An arginine on a helix of the target, a YHS domain protein from Devosiaceae, offers both a positive charge and a long stem for a binder to lean against. Beside it lies a helical surface of small, nonpolar and polar residues. No binding is measured here: all structures and outcomes come from computational prediction.

Target: MLILCLAMGAAPAAAQQKAFVANALTGVALSGYDPVAYFTEGQPRLGLPLHELAWGGTVWYFASAANRDVFAANPEVYAPLFGGHCVTAMARGYLSDGNPQIFRIVGDRLMLFHSVGNREAFALAPAPQLSSAVDNWEALPDYGAQTVSAQ

Starting binder, 93 residues: LLELLNEALDSGDADKIFDFFKGMSDEDIEDLIEEYPSEYFDPDDYDFEKSPKEPVYEYDKLENILMMRKQGVSDEAIKKLIEKYVKLLEKEK

A model of the two together, with the target as the first chain:
């Protein structure tokens, strides 16, 4: 009863294919902004290299060890939607880096935007834009999701 | 062409700008978008030090208006978006 299961051992393609937005020089997610602080402080806060965690194919900084430990326990809860790309652009079918200082929390999820204008457009029609962004994000092929070009 | 859009935007009159788009079909807006420079960068030309100022990116504004129209978003909401865009441009003067 020995079965060759090589196809079953493949790494999850989605985790490999859709990297988080990272600073081009440091490789740090969200240019070092703490993803937990958006929820606990209601505003963007830079993390410290002292409090770091490798997750999701990149390195994350946190403002405190407590925030790092909270993220480590539930990283997918605190990480921004769409790898930190702009939600409004994603609704249009494009990859555009989210600005860590331009955000909203909706349905307990962090969303980033490239510009204030994109955040305003989202705010006026969040449900249909979010629906389109989800469909477009899931439809991206591995090659078409090369976030390296955004660097 | 793009000059007519730019003149409407420079007016600072959200009603005039809304009426401009109201008179265009979705296809007309798509054609106008094709004439605008893409805001998505070519990696060879990207200047990392320029990101991200709150930009006047008519491309994103046109694309957002078109998307919201195709989604069936009300004219009232689209006009509110245009009002917010006018205010954002005024703050950058």
């Amino acid at each position: 009863m020995l079965i060759l299961c090589l196809a079953m051992g493949a790494a999850p393609a989605a985790a490999q294919q859709k990297a988080f937005v990272a600073n081009a020089l440091t490789g740090v997610a969200l240019s070092g902004y703490d993803p937990v602080a958006y929820f606990t402080e209601g505003q963007p806060r830079l993390g410290l290299p002292l409090h770091e965690l490798a997750w999701g194919g990149t390195v994350w900084y946190f403002a405190s060890a407590a925030n790092r430990d909270v993220f480590a326990a539930n990283p997918e809860v605190y990480a921004p939607l769409f790898g930190g790309h702009c939600v409004t652009a994603m609704a249009r079918g494009y990859l555009s880096d989210g600005n860590p200082q331009i955000f909203r929390i909706v349905g307990d999820r962090l969303m980033l935007f490239h510009s204030v204008g994109n955040r305003e457009a989202f705010a006026l029609a969040p449900a249909p834009q979010l629906s389109s962004a989800v469909d477009n994000w899931e439809a991206l092929p591995d090659y078409g999701a090369q976030t390296v070009s955004a660097q | 062409l793009l000059e007519l859009l730019n003149e409407a935007l420079d007016s600072g009159d959200a009603d005039k700008i809304f009426d401009f788009f109201k008179g265009m079909s979705d296809e007309d807006i798509e054609d106008l978008i094709e004439e605008y420079p893409s805001e998505y960068f070519d990696p060879d030309d990207y200047d990392f030090e320029k990101s991200p100022k709150e930009p006047v990116y008519e491309y994103d504004k046109l694309e957002n208006i078109l998307m919201m129209r195709k989604q069936g978003v009300s004219d009232e909401a689209i006009k509110k978006l245009i009002e917010k865009y006018v205010k954002l441009l005024e703050k950058e003067k």

The binder initially meets this site mainly through helices 5 and 6. Its Asp60 and Asn64 engage the target's Arg92, while its Lys84 forms a salt bridge with the target's Glu120. All mutations are in the binder, and each variant is built on and compared with the running best.

## Variant 1: E39D+Y40P+Q71V

Binder Glu39 and Tyr40, in helix 3, make no lasting contact with the target, while Gln71 in helix 5 rests on target Pro128. The variant ranks far lower, with no reliable placement on the target. Proline may disrupt helix 3, and valine shortens the reach at 71, but neither effect is isolated.

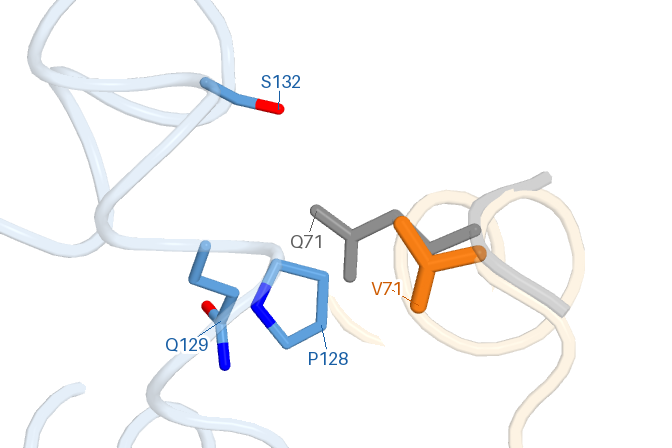
Q71V near target Pro128, Gln129 and Ser132, with the old side chain gray, the new one orange and target residues blue. Throughout, dashed lines are the polar contacts of just the one model drawn; the description keeps to bonds found in a majority of the models.

## Variant 2: M68F+Q71L

In helix 5, Met68 only grazes target Ala121, Leu124, Ala125 and Gln129, and Gln71 meets Pro128. This pair scores above the start and becomes the running best. The binder repositions, with Phe68 against target Ala121 and Leu124 and Leu71 against Pro128 and Gln129, although binder Leu81 leaves target Glu120. Better coverage of a largely nonpolar patch is a likely reason, with the credit belonging to the pair.

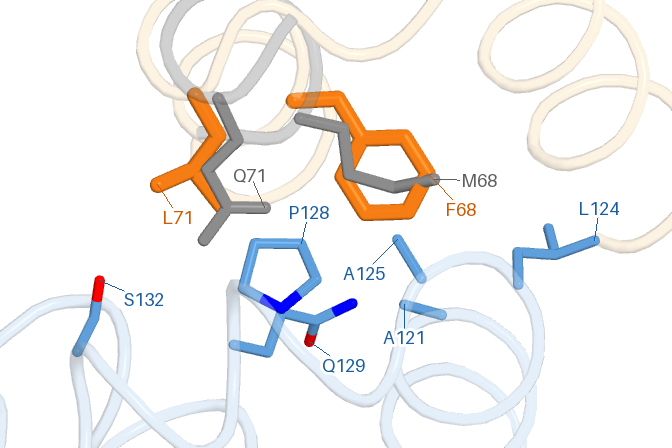
M68F and Q71L beside target Ala121, Leu124, Ala125, Pro128, Gln129 and Ser132.

## Variant 3: P37R+Y46K+P55H

Binder Pro37, Tyr46 and Pro55, in helices 3, 4 and 5 respectively, have no persistent target partners. The variant ranks higher, and all three mutations are carried forward. The binder settles differently, yet the new residues also lack stable contacts. Removing prolines may help the helices, but the contacts do not explain the gain.

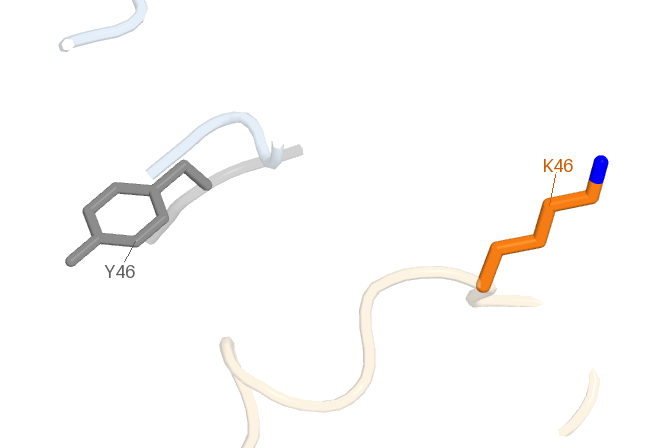
Y46K, with the old binder overlaid on the new pose and no target residue close enough to draw.

## Variant 4: K80L+Y85W

In helix 6, Lys80 lies against target Leu124 and Tyr85 against target Gly117. The result falls far below the running best, and no dependable complex emerges. Glycine lets a ring approach the target backbone closely, and the larger tryptophan may not fit there. The loss of lysine could also contribute.

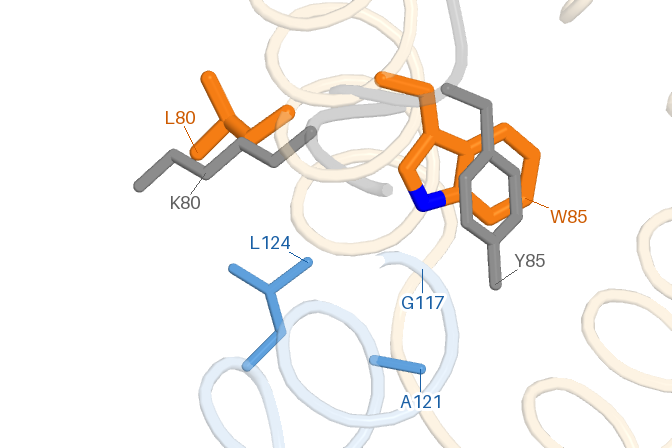
Y85W and K80L overlaid on the earlier pose, near target Gly117, Ala121 and Leu124.

## Variant 5: V56K+V73T

Val56 in helix 5 brushes target His114, and Val73, in the loop after that helix, sits on target Ala125. Together the mutations rank far lower. In a displaced pose, Lys56 contacts and hydrogen-bonds to His114, while Thr73 scarcely reaches Ala125. The new bond may not compensate for placing a polar group at a nonpolar contact.

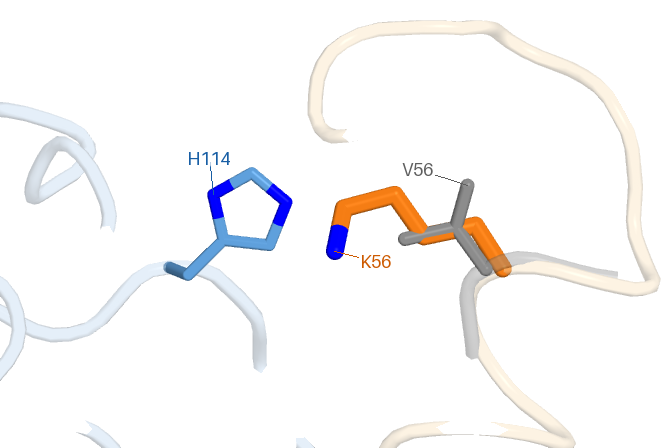
V56K beside target His114.

## Variant 6: E63M+K84R+L88F

Glu63 in helix 5 leans on target Arg92. In helix 6, Lys84 pairs with target Glu120 and Leu88 touches target Val116. The variant scores far below the running best, and its position on the target is uncertain. Arginine keeps the charge at 84, so its shape, the bulk at 88 or the change at 63 may be responsible.

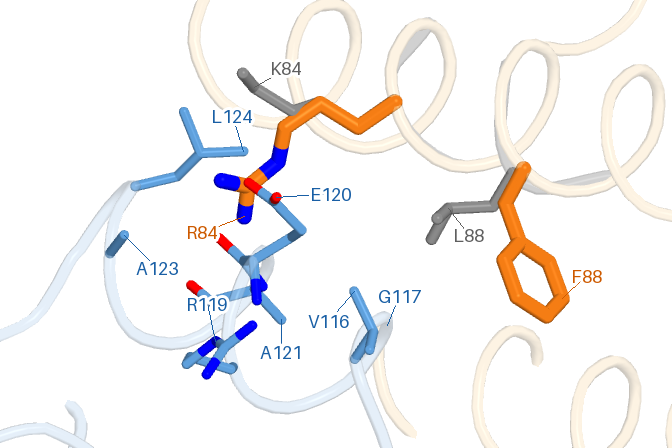
K84R and L88F overlaid on the earlier pose, near target Val116, Gly117, Glu120 and Leu124.

## Variant 7: Y57N+Y85W+L88Y

Binder Tyr57 in helix 5, Tyr85 and Leu88 contact target Ser115, Gly117 and Val116, respectively. Ranking is far lower, with no trustworthy binding mode. Tryptophan at 85 and an aromatic at 88 have each now appeared in two poor variants. This suggests limited room beside helix 6, although the lost ring at 57 may matter too.

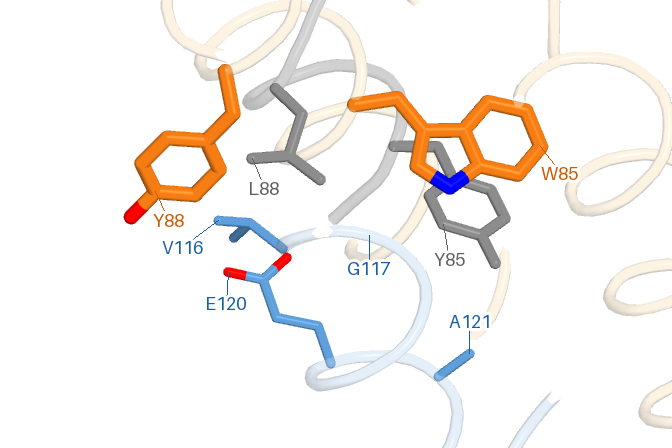
L88Y and Y85W near target Val116, Gly117, Glu120 and Ala121.

## Variant 8: Y57L+F68R+K80Y

Binder Tyr57 touches target Ser115, Phe68 covers target Ala121, Leu124 and Ala125, and Lys80 also meets Leu124. This combination lands far below the running best, without a well-defined complex. Arginine at 68 would put a charge against nonpolar side chains, a plausible cost that cannot be separated from the other changes.

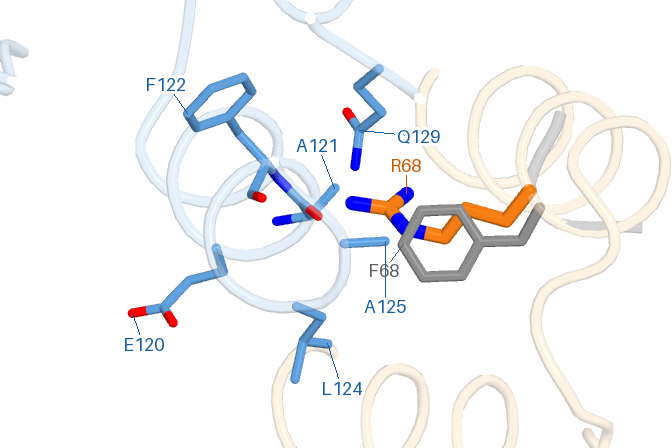
F68R overlaid on the earlier pose, near target Ala121, Leu124, Ala125 and Gln129.

## Variant 9: E34K+E49A

Glu34 in helix 3 has no regular target partner, whereas Glu49 in helix 4 hydrogen-bonds to target Ser96 and lies against Ser96 and His114. The pair ranks far lower. Ala49 only skims target Leu95, and the binder moves: its Tyr59 and Asp60 reach target Tyr94, but its Met67 leaves target Ala91 and Arg92. Glu49 may help hold the binder's orientation.

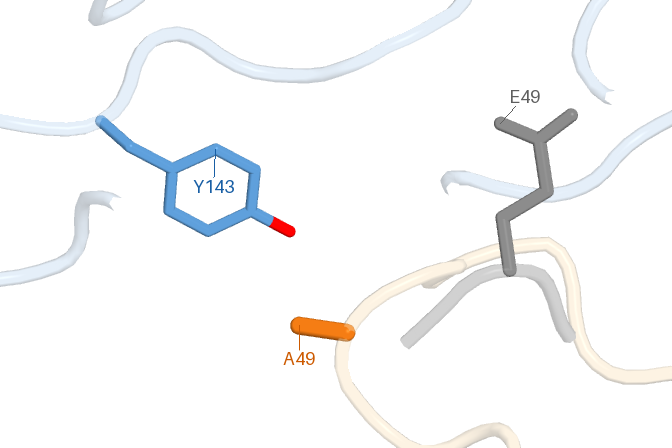
E49A, with the old binder overlaid on the new pose, near target Tyr143.

## Variant 10: N64S+L71T+L88E

Asn64 in helix 5 hydrogen-bonds to target Arg92 and Asn118 and touches Ala121. Binder Leu71 and Leu88 meet target Pro128 and Val116, respectively. The variant scores below the running best and docks in another arrangement. Ser64 bonds to target Asp108, Thr71 bonds to target Arg109 and touches the target's Leu81, and Glu88 has no lasting partner. Shortening the bridging asparagine while making two leucines polar probably undermines the original fit.

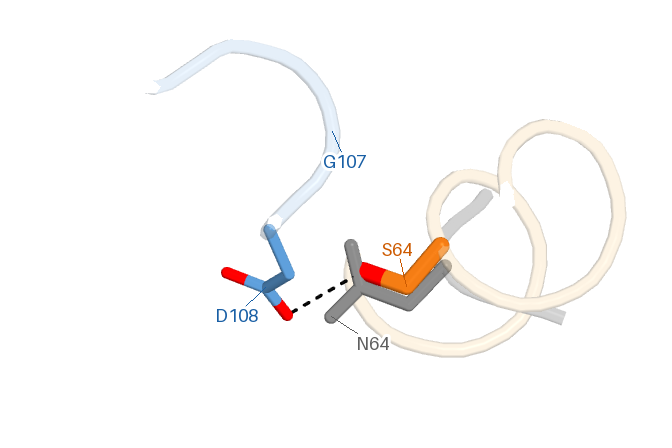
N64S, with the old binder overlaid on the new pose, near target Gly107 and Asp108.

## Variant 11: L62I+F68M+K70R

Of these helix 5 residues, only Phe68 consistently touches the target, at Ala121, Leu124 and Ala125. The variant ranks lower. Met68 keeps Ala121 and Leu124 but loses Ala125, while Ile62 and Arg70 remain uninvolved. Binder Lys80 also leaves target Leu124, despite new contacts from binder Asp60 and Leu81. A rigid ring may fill this patch better than flexible methionine.

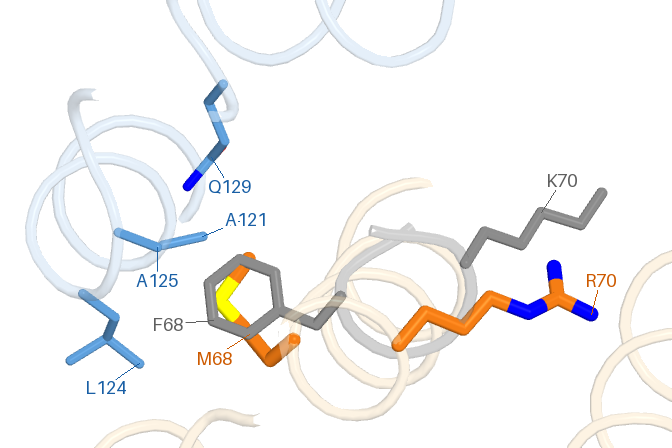
F68M and K70R, with target Ala121, Leu124, Ala125 and Gln129.

## Variant 12: K50L+F68Y+L81V

Lys50 in helix 4 grazes target Gln151. Binder Phe68 and Leu81, the latter in helix 6, share target Ala121 and Leu124, with Phe68 also on Ala125. These mutations score far below the running best and leave the docking unresolved. An added hydroxyl at 68 and a shorter side chain at 81 could both spoil the nonpolar fit.

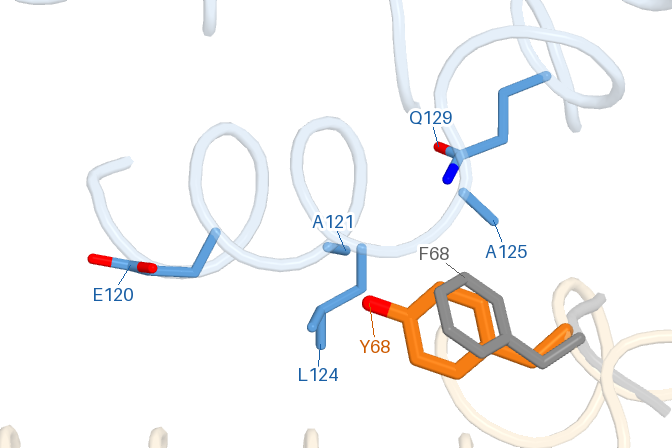
F68Y overlaid on the earlier pose, near target Ala121, Leu124 and Ala125.

## Variant 13: D60E+E63S+V73I

Asp60 in helix 5 forms a salt bridge with target Arg92, binder Glu63 rests against the same arginine, and binder Val73 touches target Ala125. The variant ranks higher and becomes the running best.

As the binder readjusts, Glu60 gives up the salt bridge for hydrogen bonds to target Ser115 and Asn118. Ser63 still meets Arg92, and Ile73 spans Ala125 and Pro128. Binder Leu71 gains target Gln129 and Ser132, while binder Tyr57 and Phe68 lose target Ser115 and Ala125, respectively. Extra reach at 60 and 73 plausibly helps, though no single mutation can be credited.

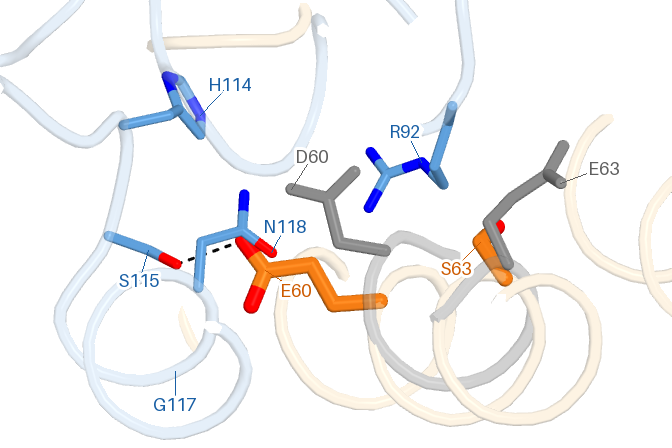
D60E and E63S near target Arg92, Ser115 and Asn118.

## Variant 14: E49P+E60K+M67V

Binder Glu49 touches target His114, close to the like-charged Asp97, and Glu60 bonds to target Ser115 and Asn118. Met67 in helix 5 stretches across target Ala91, Arg92 and Gln129. The outcome is far below the running best, with no credible placement. Proline may distort helix 4, lysine cannot accept glutamate's hydrogen bonds, and valine lacks methionine's reach.

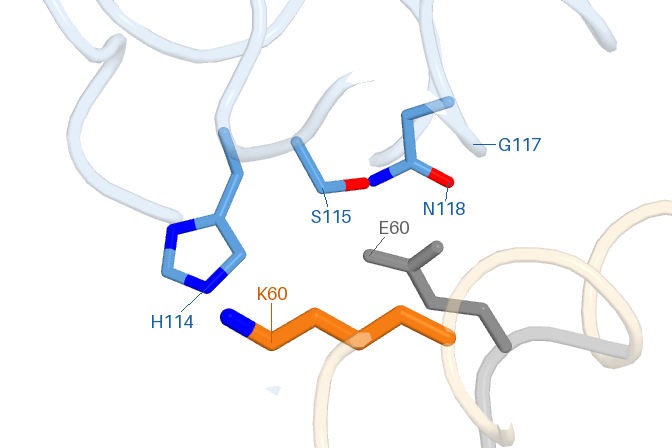
E60K overlaid on the earlier pose, near target His114, Ser115 and Asn118.

## Variant 15: R37Q+L81Y

Binder Arg37 makes marginal contact with target Gln151, and Leu81 sits on target Ala121 and Leu124. The pair ranks far lower. Gln37 has no stable partner, while Tyr81 bonds to the target's Gly117 backbone and touches Gly117, Glu120 and Ala121. The binder gains contacts at target His114, but its Met67, Leu71 and Ile73 lose target Ala91, Ser132 and Ala125, respectively. The larger ring may lever it out of position.

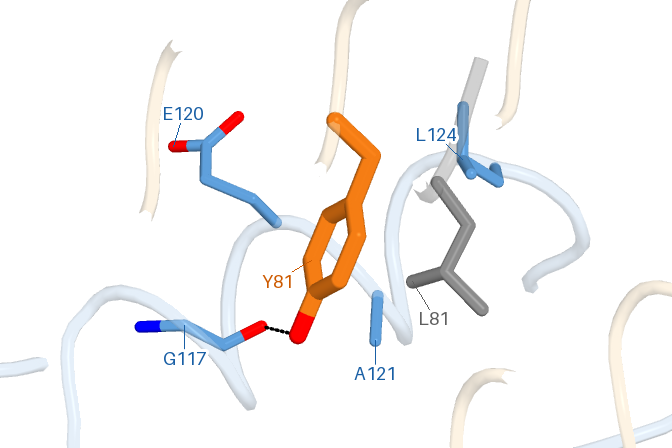
L81Y among target Gly117, Glu120, Ala121 and Leu124.

## Variant 16: K46R+N64D

Binder Lys46 lightly touches target Ser149, while Asn64 bridges target Arg92 and Asn118 and contacts Ala121. The variant scores far below the running best, and no convincing complex forms. Aspartate might seem suited to a neighboring arginine, but it loses the amide's hydrogen-bond donor and brings charge into the interface. That is a likelier cause than the conservative change at 46.

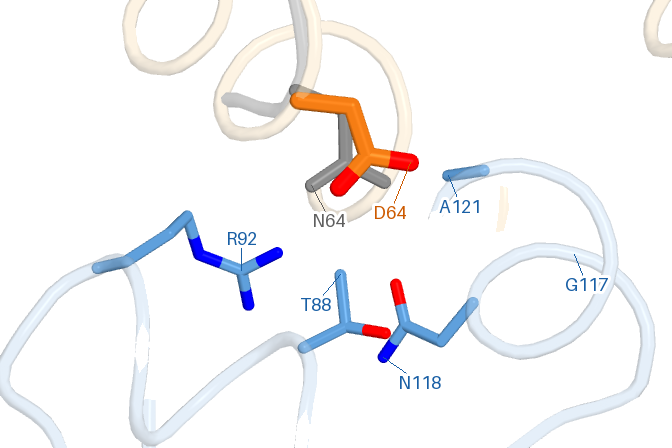
N64D overlaid on the earlier pose, near target Arg92, Asn118 and Ala121.

## Variant 17: N6K+E7K+K22E

Asn6 and Glu7 in helix 1 and Lys22 in helix 2 have no sustained target contacts. The variant ranks about level with the running best and is not carried forward. The replacements also stay out of the interface, which probably explains the tolerance, although binder Glu60 loses its hydrogen bond to target Asn118.

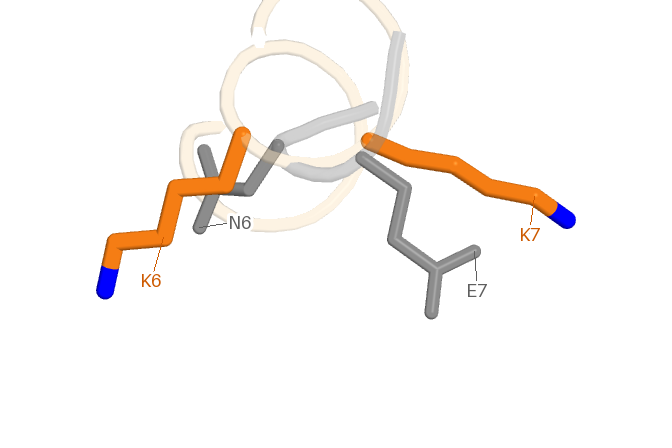
N6K and E7K, with no target residue close enough to draw.

## Variant 18: F48I+E60D+F68M

Phe48 in helix 4 brushes target Gln151, binder Glu60 bonds to target Ser115 and Asn118, and binder Phe68 covers target Ala121 and Leu124. This set ranks far lower. In an altered pose, Ile48 touches target Tyr94 and forms a backbone hydrogen bond with Leu95. Asp60 bonds to Tyr94 and Asn118, and Met68 retains only Leu124. Binder Met67 loses target Ala91 and Gln129, and Leu71 also loses Gln129, so the new contacts appear to come at the expense of helix 5.

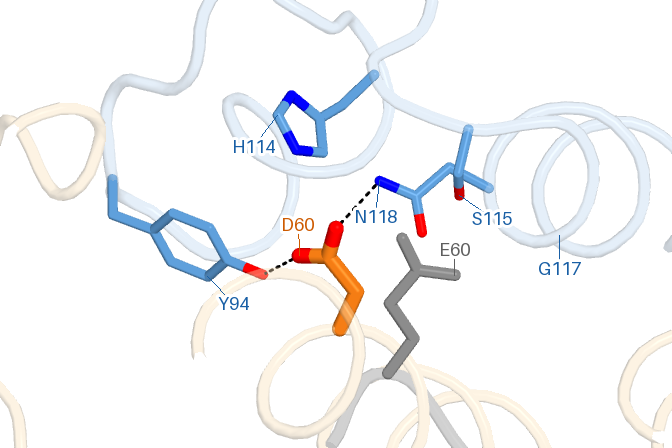
E60D near target Tyr94, Ser115 and Asn118.

## The best design and what the target favors

The overall best is variant 13, which carries P37R+Y46K+P55H+D60E+E63S+M68F+Q71L+V73I. It ranks far higher than the start, and its interface is predicted with confidence.

Final binder: LLELLNEALDSGDADKIFDFFKGMSDEDIEDLIEEYRSEYFDPDDKDFEKSPKEHVYEYEKLSNILMFRKLGISDEAIKKLIEKYVKLLEKEK

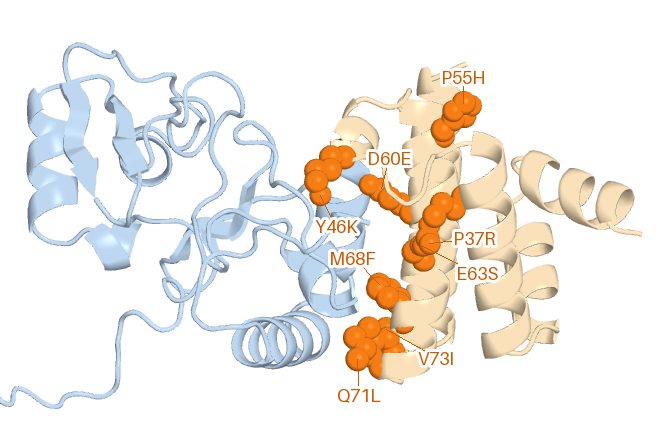
The final complex, with the target pale blue, the binder pale orange and side chains that differ from the start as orange spheres.

The predictions favor a polar center on binder helix 5: a neutral amide at 64 bridging target Arg92 and Asn118, and glutamate at 60 reaching Ser115 and Asn118. Serine suffices at 63, and a salt bridge to Arg92 appears dispensable.

Next to this, they favor nonpolar side chains of matching size. Binder Met67 spans target Ala91, Arg92 and Gln129, while binder Phe68 and Leu81 cover target Ala121 and Leu124. Leucine at 71 meets target Gln129 and Ser132, and isoleucine at 73 meets Ala125 and Pro128. On helix 6, the preferred arrangement keeps Lys80 against target Leu124, Lys84 paired with target Glu120, and Tyr85 bonded to the target's Gly117 backbone. Binder Glu49 at target His114 also seems worth retaining.

The predictions disfavor charge or a hydroxyl at 68, serine or aspartate at 64, threonine at 71 or 73, larger aromatics at 81, 85 or 88, and new helical prolines. Because every variant combines mutations, these preferences are inferences. Added hydrogen bonds accompany several losses, so a new contact seems most useful when the nonpolar fit around target Ala121 and Leu124 and its neighboring contacts survives.